The binder covers a mostly loop-built surface on a DM13 domain-containing protein from Algoriphagus. An alanine-rich turn is flanked by strands carrying tryptophan and isoleucine, and nearby loops offer a serine-glycine stretch, an aspartate and a histidine.

Target sequence: MKKLMHLTTALSFILFLFSCSSSTADMNPSLPAPETEINPVGTLAVIKEGMLMPQSGTNTKGMIEIVSDEEENYFLRLGNDFLSDFHTGTVTVYLSTSNQLNLSASESFQLVGVVNDAGEHFFNLSKLPESKFSDGIIWCGAAGIPFGYGSFE

Starting minibinder, 88 residues: SNMNLAEAMYEIVKEVAKKLGKKNFSELSPEQQKVVYDAGDEFFDEMGDLKEKGGFKDEDDFAEYLNKNFDKFFEKYYNEIMSKIEAL

Folding the sequences together gives this model.
Amino acid sequence: MKKLMHLTTALSFILFLFSCSSSTADMNPSLPAPETEINPVGTLAVIKEGMLMPQSGTNTKGMIEIVSDEEENYFLRLGNDFLSDFHTGTVTVYLSTSNQLNLSASESFQLVGVVNDAGEHFFNLSKLPESKFSDGIIWCGAAGIPFGYGSFE
Amino acid sequence: SNMNLAEAMYEIVKEVAKKLGKKNFSELSPEQQKVVYDAGDEFFDEMGDLKEKGGFKDEDDFAEYLNKNFDKFFEKYYNEIMSKIEAL
């Protein structure tokens, strides 16, 4: 397992290849690749919120939210209590039209970012997500295993 | 030391990918990915039913059972996946 976590770190460099491989849905040439860890400005307003439910026997938990800051930037927020299984593979965050990620249906999901540790994370979104995105998904792309989901209100 | 359910399924998928000459799940065709994903759902459903009905004392007791019996679950789900992939 520790070798898989270290391979996951090396696989992070290969993730640029995975992003290229997934370019049909998540890599719009007119949009920059999202930066994880961009800090919001000022007080946050919570637009949508949910609690992550574990899947596949993982320890996935925590708050997942859509927030805005005082400069009208939008973020997917993983709360301070966020946890998942980071030693099994690359952990990827999506917005989804349901609690089941379907990467074959390009309009059913939006890639948000990659997360590699517990605790609070902010992923800058280019716009307020469409209302059809009812769920956040925590996913292991190396094995095709859902780690958890959070249904917004 | 004990694998959880996600780690158990990951080991099965790793060997499926290796048998097919692929690095991991993401390199599989969409049709192959669906086979693997659906088998994963079956595995997690079976393990959930087993945990609920199996008379285990606690989570650690179930984890010990899973790890002690992993080879038979591996063989079952690996063979199911490979059979369905070969039928595509």

Binder Ala6 and Phe25 form backbone-to-backbone hydrogen bonds with target Ser56 and Ala142, respectively, while the first two helices supply most of the side-chain contacts. All structures and binding effects here come from computation, not measurement. Each design is made from and compared with the baseline, the best sequence so far.

## Design 1

Glu7→Ala + Tyr10→Thr + Phe25→Thr ranks far worse than the start. In the baseline, Glu7 hydrogen-bonds to target His87, and the two aromatic rings cover the target's Ala142 to Gly144 stretch. The smaller replacements probably leave that surface bare, but the variant has no reliable pose and the three effects cannot be separated.

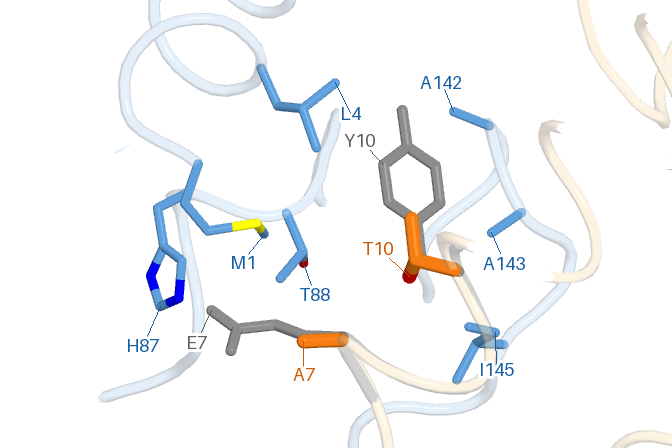
Tyr10→Thr and Glu7→Ala overlaid on the baseline pose near target His87, Ala142 and Ala143, with old side chains gray, new ones orange and target residues blue. Each close-up shows one of several predicted models, with close polar atoms joined by dashes; the description keeps to bonds found in a majority of the models.

## Design 2

With Met9→Glu + Phe25→Tyr + Ser26→Ala, predicted binding is much weaker. Met9 originally lies against target Ile145, while Ser26 only grazes target Gly141. The new contacts are uncertain. A charge beside isoleucine could be costly, as could an extra hydroxyl where Phe25 meets the turn.

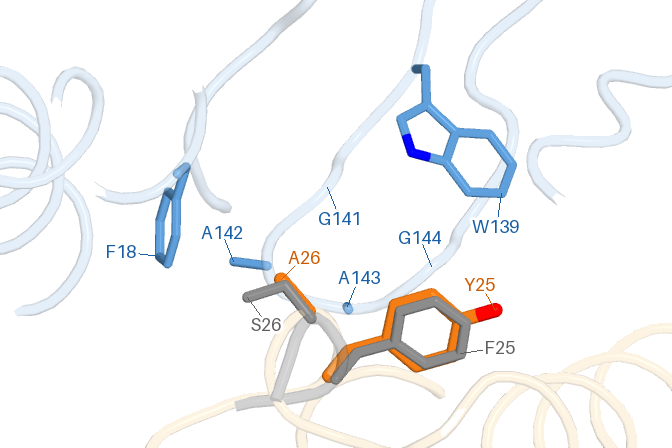
Phe25→Tyr and Ser26→Ala on the baseline pose, beside target Trp139 and Gly141 to Gly144.

## Design 3

Asn4→Glu is computed to be strongly unfavorable. Asn4, just ahead of the first helix, hydrogen-bonds to target Asp85. Glutamate cannot donate that bond and brings a like charge toward the aspartate, which may explain why the binder no longer finds a clear placement.

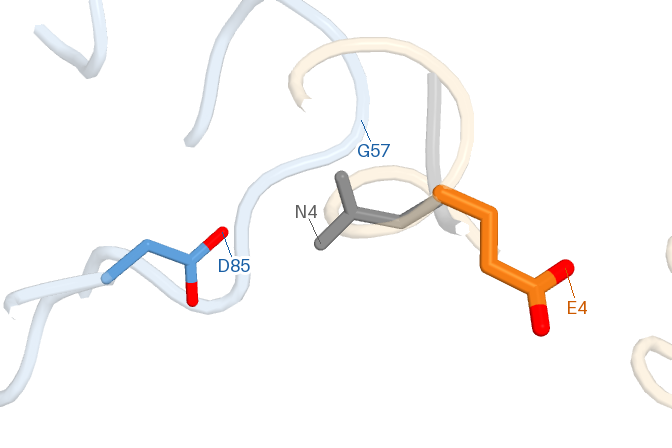
Asn4→Glu on the baseline pose, with target Gly57 and Asp85.

## Design 4

Phe44→Asn has a large negative predicted effect. From the second helix, the phenyl ring rests against target Ser56 and Ile145. No dependable pose emerges for asparagine, which is likely too short and polar to fill that space.

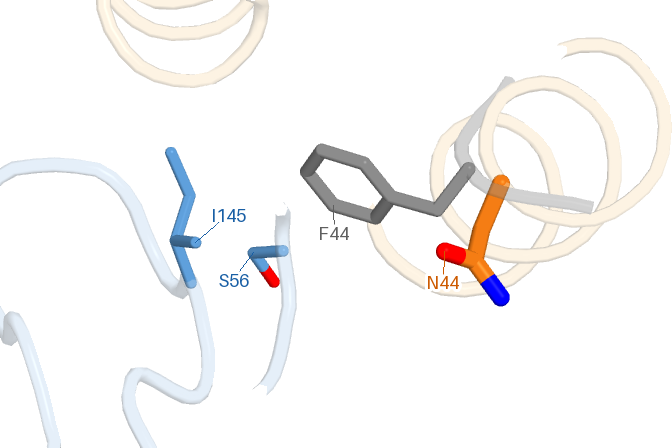
Phe44→Asn on the baseline pose, next to target Ser56 and Ile145.

## Design 5

Glu11→Met + Phe25→Thr + Ser26→Asn ranks much worse. Glu11 has no lasting target contact in the baseline and Ser26 has very little, so losing the Phe25 ring from target Ala143 and Gly144 is a plausible cause. The variant's position is unresolved, however, and either accompanying mutation could contribute.

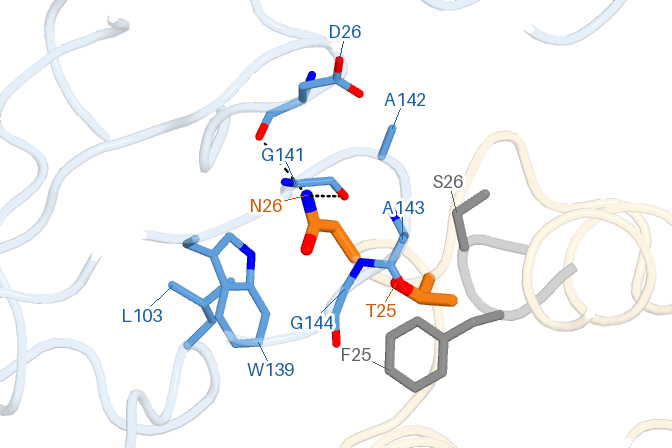
Phe25→Thr and Ser26→Asn, with target Trp139 and Gly141 to Gly144.

## Design 6

For Glu7→Val + Phe25→Ser + Phe44→Tyr, predicted binding is far weaker. Valine cannot keep the hydrogen bond to target His87, serine offers the turn little nonpolar surface, and tyrosine adds a hydroxyl to the ring that meets target Ile145. Any of these may matter, and there is no trustworthy structure to distinguish them.

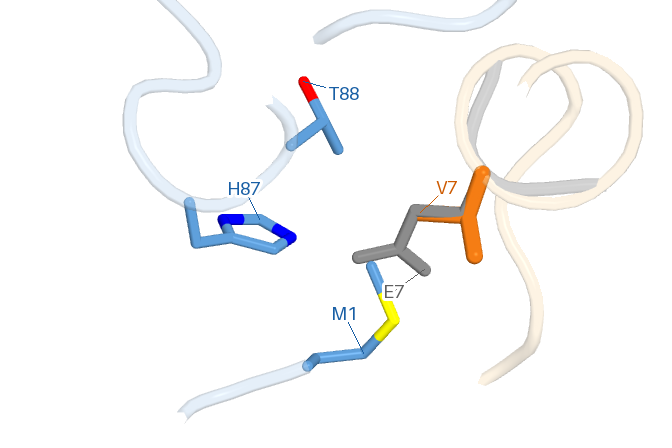
Glu7→Val on the baseline pose, near target His87 and Thr88.

## Design 7

Phe44→Gln is computed to be highly unfavorable. Glutamine reaches farther than asparagine, yet it too leaves the binding geometry undefined. The two amide results suggest that target Ser56 and Ile145 call for a broad nonpolar face, which extra length does not replace.

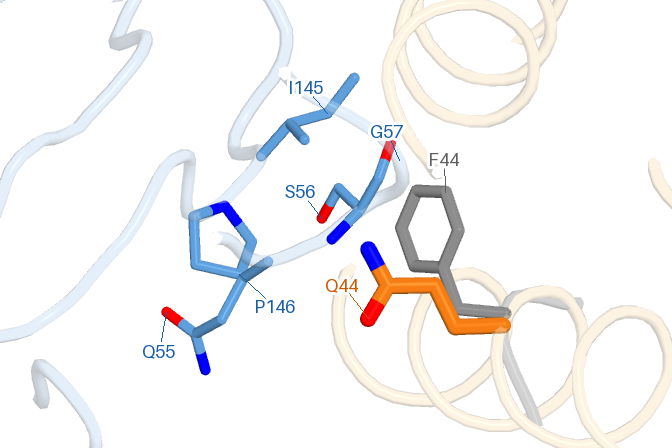
Phe44→Gln on the baseline pose, among target Ser56, Ile145 and Pro146.

## Design 8

The predicted effect of Asn4→Tyr + Glu7→Tyr + Asn24→Asp is strongly negative. Bulky rings replace the hydrogen-bond partners of target Asp85 and His87, and a charge appears where Asn24 touches target Ala142. Lost polar pairing or crowding could be responsible, though the new arrangement is too uncertain to read.

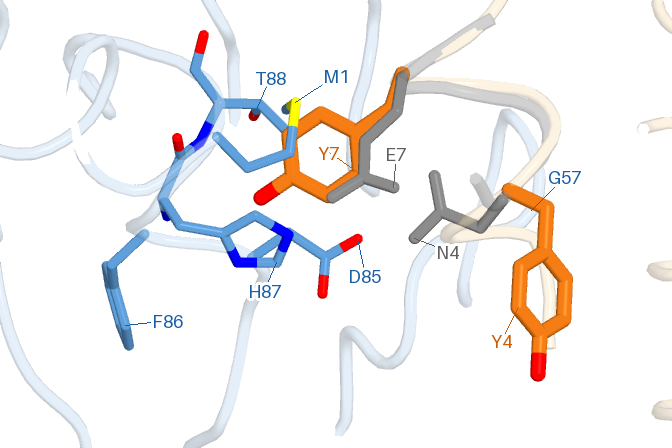
Glu7→Tyr and Asn4→Tyr on the baseline pose, by target Gly57, Asp85 and His87.

## Design 9

Val13→Met ranks far worse. Val13, on the first helix, sits against target Ala143. Methionine is also hydrophobic but yields no settled pose, so shape seems to matter: a compact branched side chain may fit where a longer one pushes the helix away.

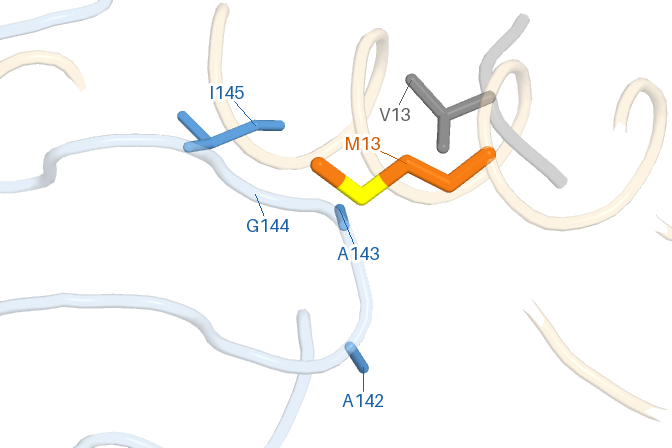
Val13→Met on the baseline pose, facing target Ala142 to Ile145.

## Design 10

Leu5→Lys + Glu7→Ala + Phe25→Trp makes predicted binding much weaker. The residue contacting target Gly57 becomes charged, the partner of target His87 is trimmed, and the ring on the turn grows. Without a credible pose the cause stays open, but a larger aromatic at position 25 does not rescue this combination.

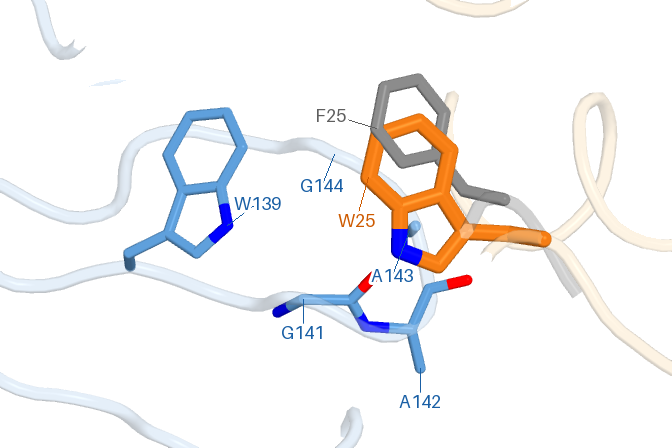
Phe25→Trp on the baseline pose, alongside target Trp139 and Gly141 to Gly144.

## Design 11

Ala6→His ranks worse. Ala6 lies close enough to target Ser56 for their backbones to hydrogen-bond. Histidine retains the same backbone groups, but its ring may prevent so close an approach. Its actual contacts cannot be assigned.

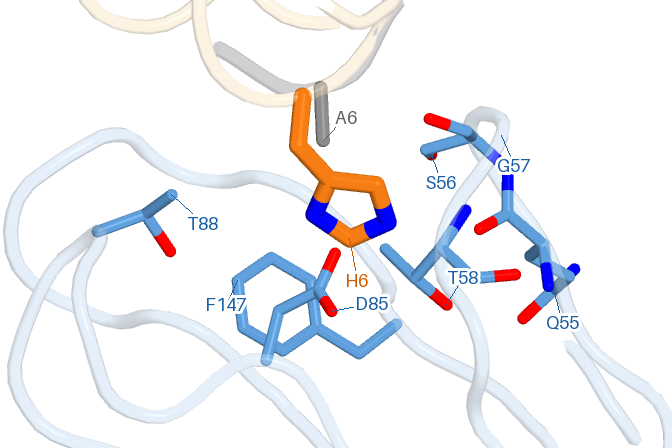
Ala6→His on the baseline pose, with target Ser56, Gly57, Thr58 and Phe147.

## Design 12

Asn4→Met + Ala6→His + Tyr10→Leu is computed to be very unfavorable, and the start remains the baseline. The drop exceeds that of Ala6→His alone. Although the binder cannot be placed reliably, this suggests an added cost from losing the bond to target Asp85, the ring over target Ala142 and Ala143, or both.

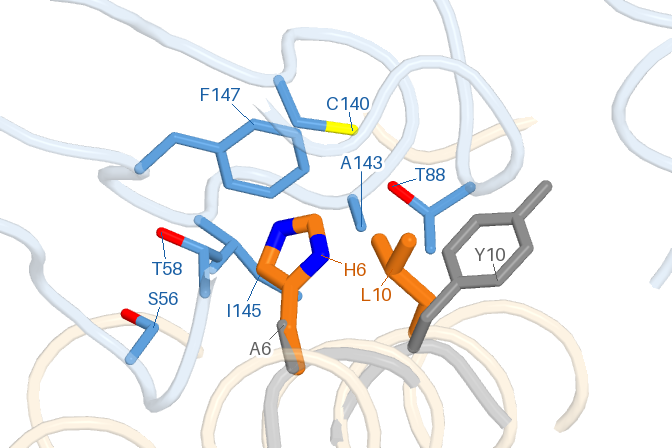
Ala6→His and Tyr10→Leu on the baseline pose, near target Ser56, Cys140 and Ala143.

## Design 13

With Tyr37→Leu, predicted binding is much stronger, and this design becomes the baseline. Tyrosine on the second helix contacts target Trp139; leucine keeps that contact and also reaches target Gly144. The smaller aliphatic side chain may let the helix seat more snugly. The binder shifts, and Leu5 loses its packing against target Gly57, as does Tyr10 against target Ala142, so the gain may reflect the overall fit.

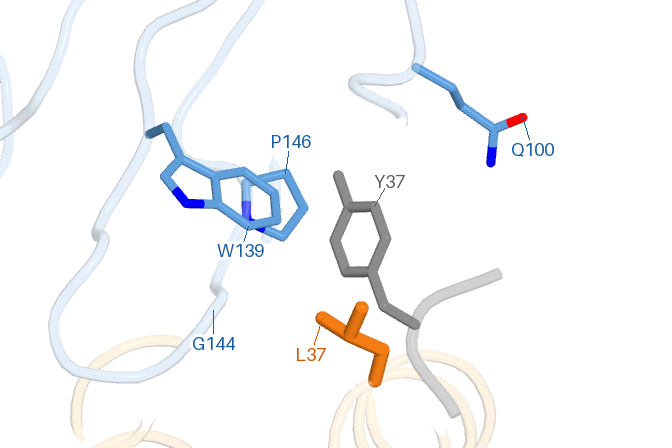
Tyr37→Leu, with target Trp139, Gly144 and Pro146.

## Design 14

Leu5→His + Ala6→Thr + Asp71→Arg ranks far worse than the Leu37 baseline. There, Leu5 only brushes target Ser56 and Gly57, and Asp71 on the third helix makes no persistent contact. Ala6 keeps its backbone bond and nestles against target Ser56 and Phe147. Crowding by threonine would agree with the Ala6→His result, but the mutation is not isolated and the new pose is unreliable.

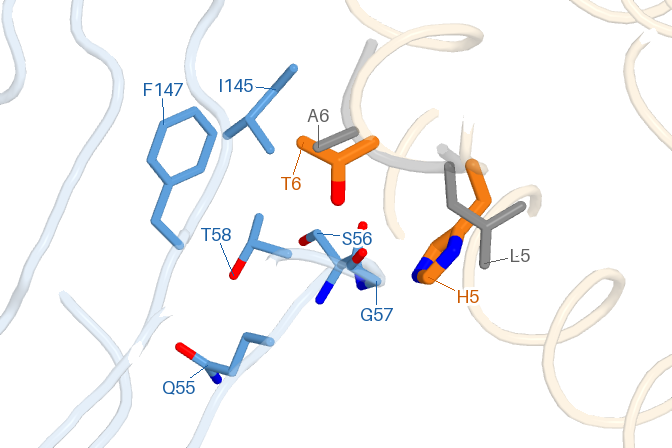
Ala6→Thr and Leu5→His on the baseline pose, beside target Ser56, Gly57 and Phe147.

## Design 15

Leu5→Pro + Lys14→Met + Glu27→Gln has a positive predicted effect, and all three join Leu37 in the baseline. Pro5 sits against target Gly57, which leucine only skims. Met14 lightly touches target Ala142, whereas lysine has no stable contact, and position 27 stays off the interface. The pose moves again, and Glu7 no longer rests on target His87. Proline often suits the start of a helix and may steady this one, but the credit belongs to the set.

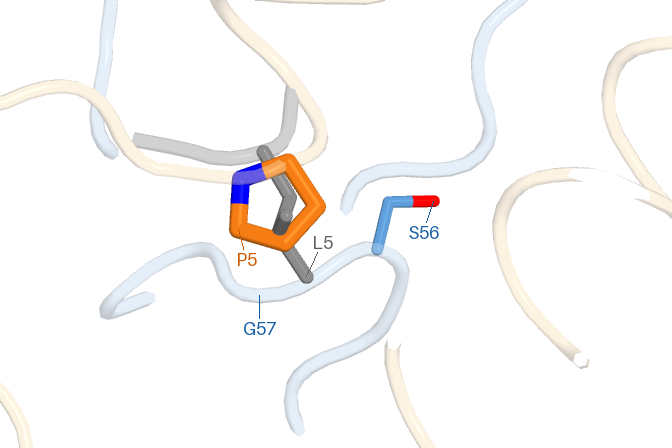
Leu5→Pro near target Ser56 and Gly57, with the old binder laid onto the new pose.

## Design 16

Ala6→Leu + Glu7→Arg + Leu37→Phe gives far weaker predicted binding and is not kept. Glu7 has no steady target contact left to lose. Leucine may crowd the backbone bond to target Ser56, and phenylalanine returns an aromatic ring to the site by target Trp139 and Gly144. Both readings fit earlier single mutations, though no firm pose supports either.

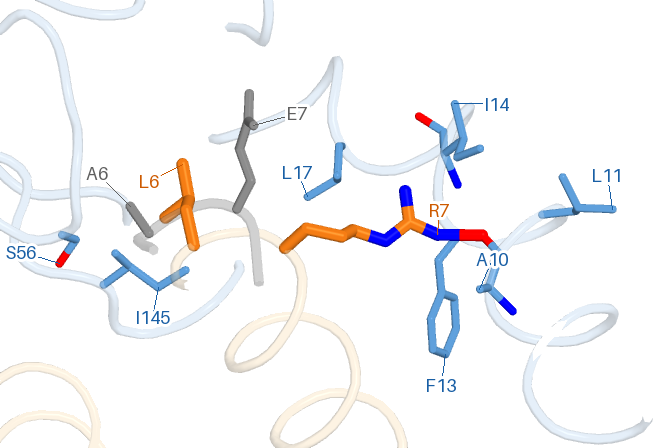
Ala6→Leu and Glu7→Arg, with target residues including Phe13, Ile14, Ser56 and Ile145.

## Design 17

Tyr10→His is computed to be strongly unfavorable, leaving the baseline as it is. Tyr10 now lies across target Cys140 and Ala143. Histidine's placement is unclear, but its smaller, more polar ring probably covers this nonpolar patch poorly.

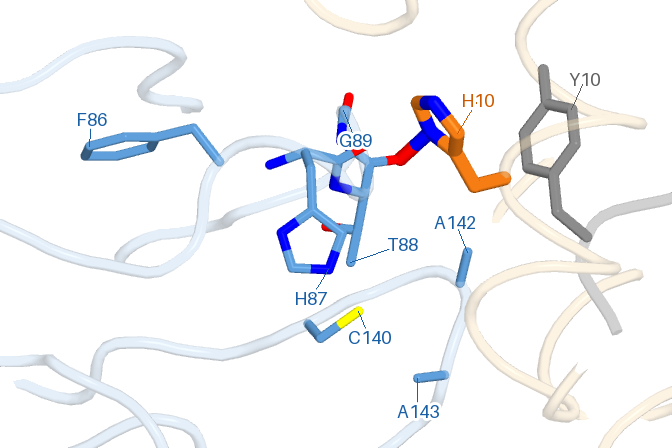
Tyr10→His, with target His87, Cys140, Ala142 and Ala143.

## The best design and what the target favors

Design 15 is the overall best. It carries Leu5→Pro + Lys14→Met + Glu27→Gln + Tyr37→Leu, ranks far better than the start, and has a confidently predicted interface.

Final sequence: SNMNPAEAMYEIVMEVAKKLGKKNFSQLSPEQQKVVLDAGDEFFDEMGDLKEKGGFKDEDDFAEYLNKNFDKFFEKYYNEIMSKIEAL

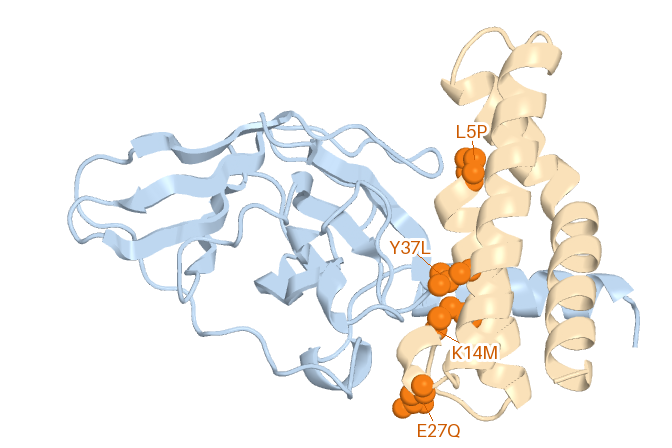
The whole final complex, with the target pale blue, the binder pale orange and side chains that differ from the start as orange spheres.

The predictions favor a closely fitted nonpolar face held by backbone hydrogen bonds to target Ser56 and Ala142. On the binder's first helix, that means a small Ala6 against target Ser56, the broad ring of Tyr10 over target Cys140 and Ala143, and a compact Val13 at target Ala143. Just before the helix, Asn4 supplies a neutral donor for target Asp85. The second helix does best with aliphatic Leu37 at target Trp139 and Gly144, and aromatic Phe44 at target Ser56 and Ile145.

Binder Pro5 at target Gly57, Met9 at target Ile145, and Asn24 and Phe25 on the turn complete the interface. These positions change only in combinations, so their individual preferences are less certain.

The predictions argue against an acid at binder position 4, bulk at 6, a smaller polar ring at 10, a longer side chain at 13, a return to tyrosine at 37, and amides at 44.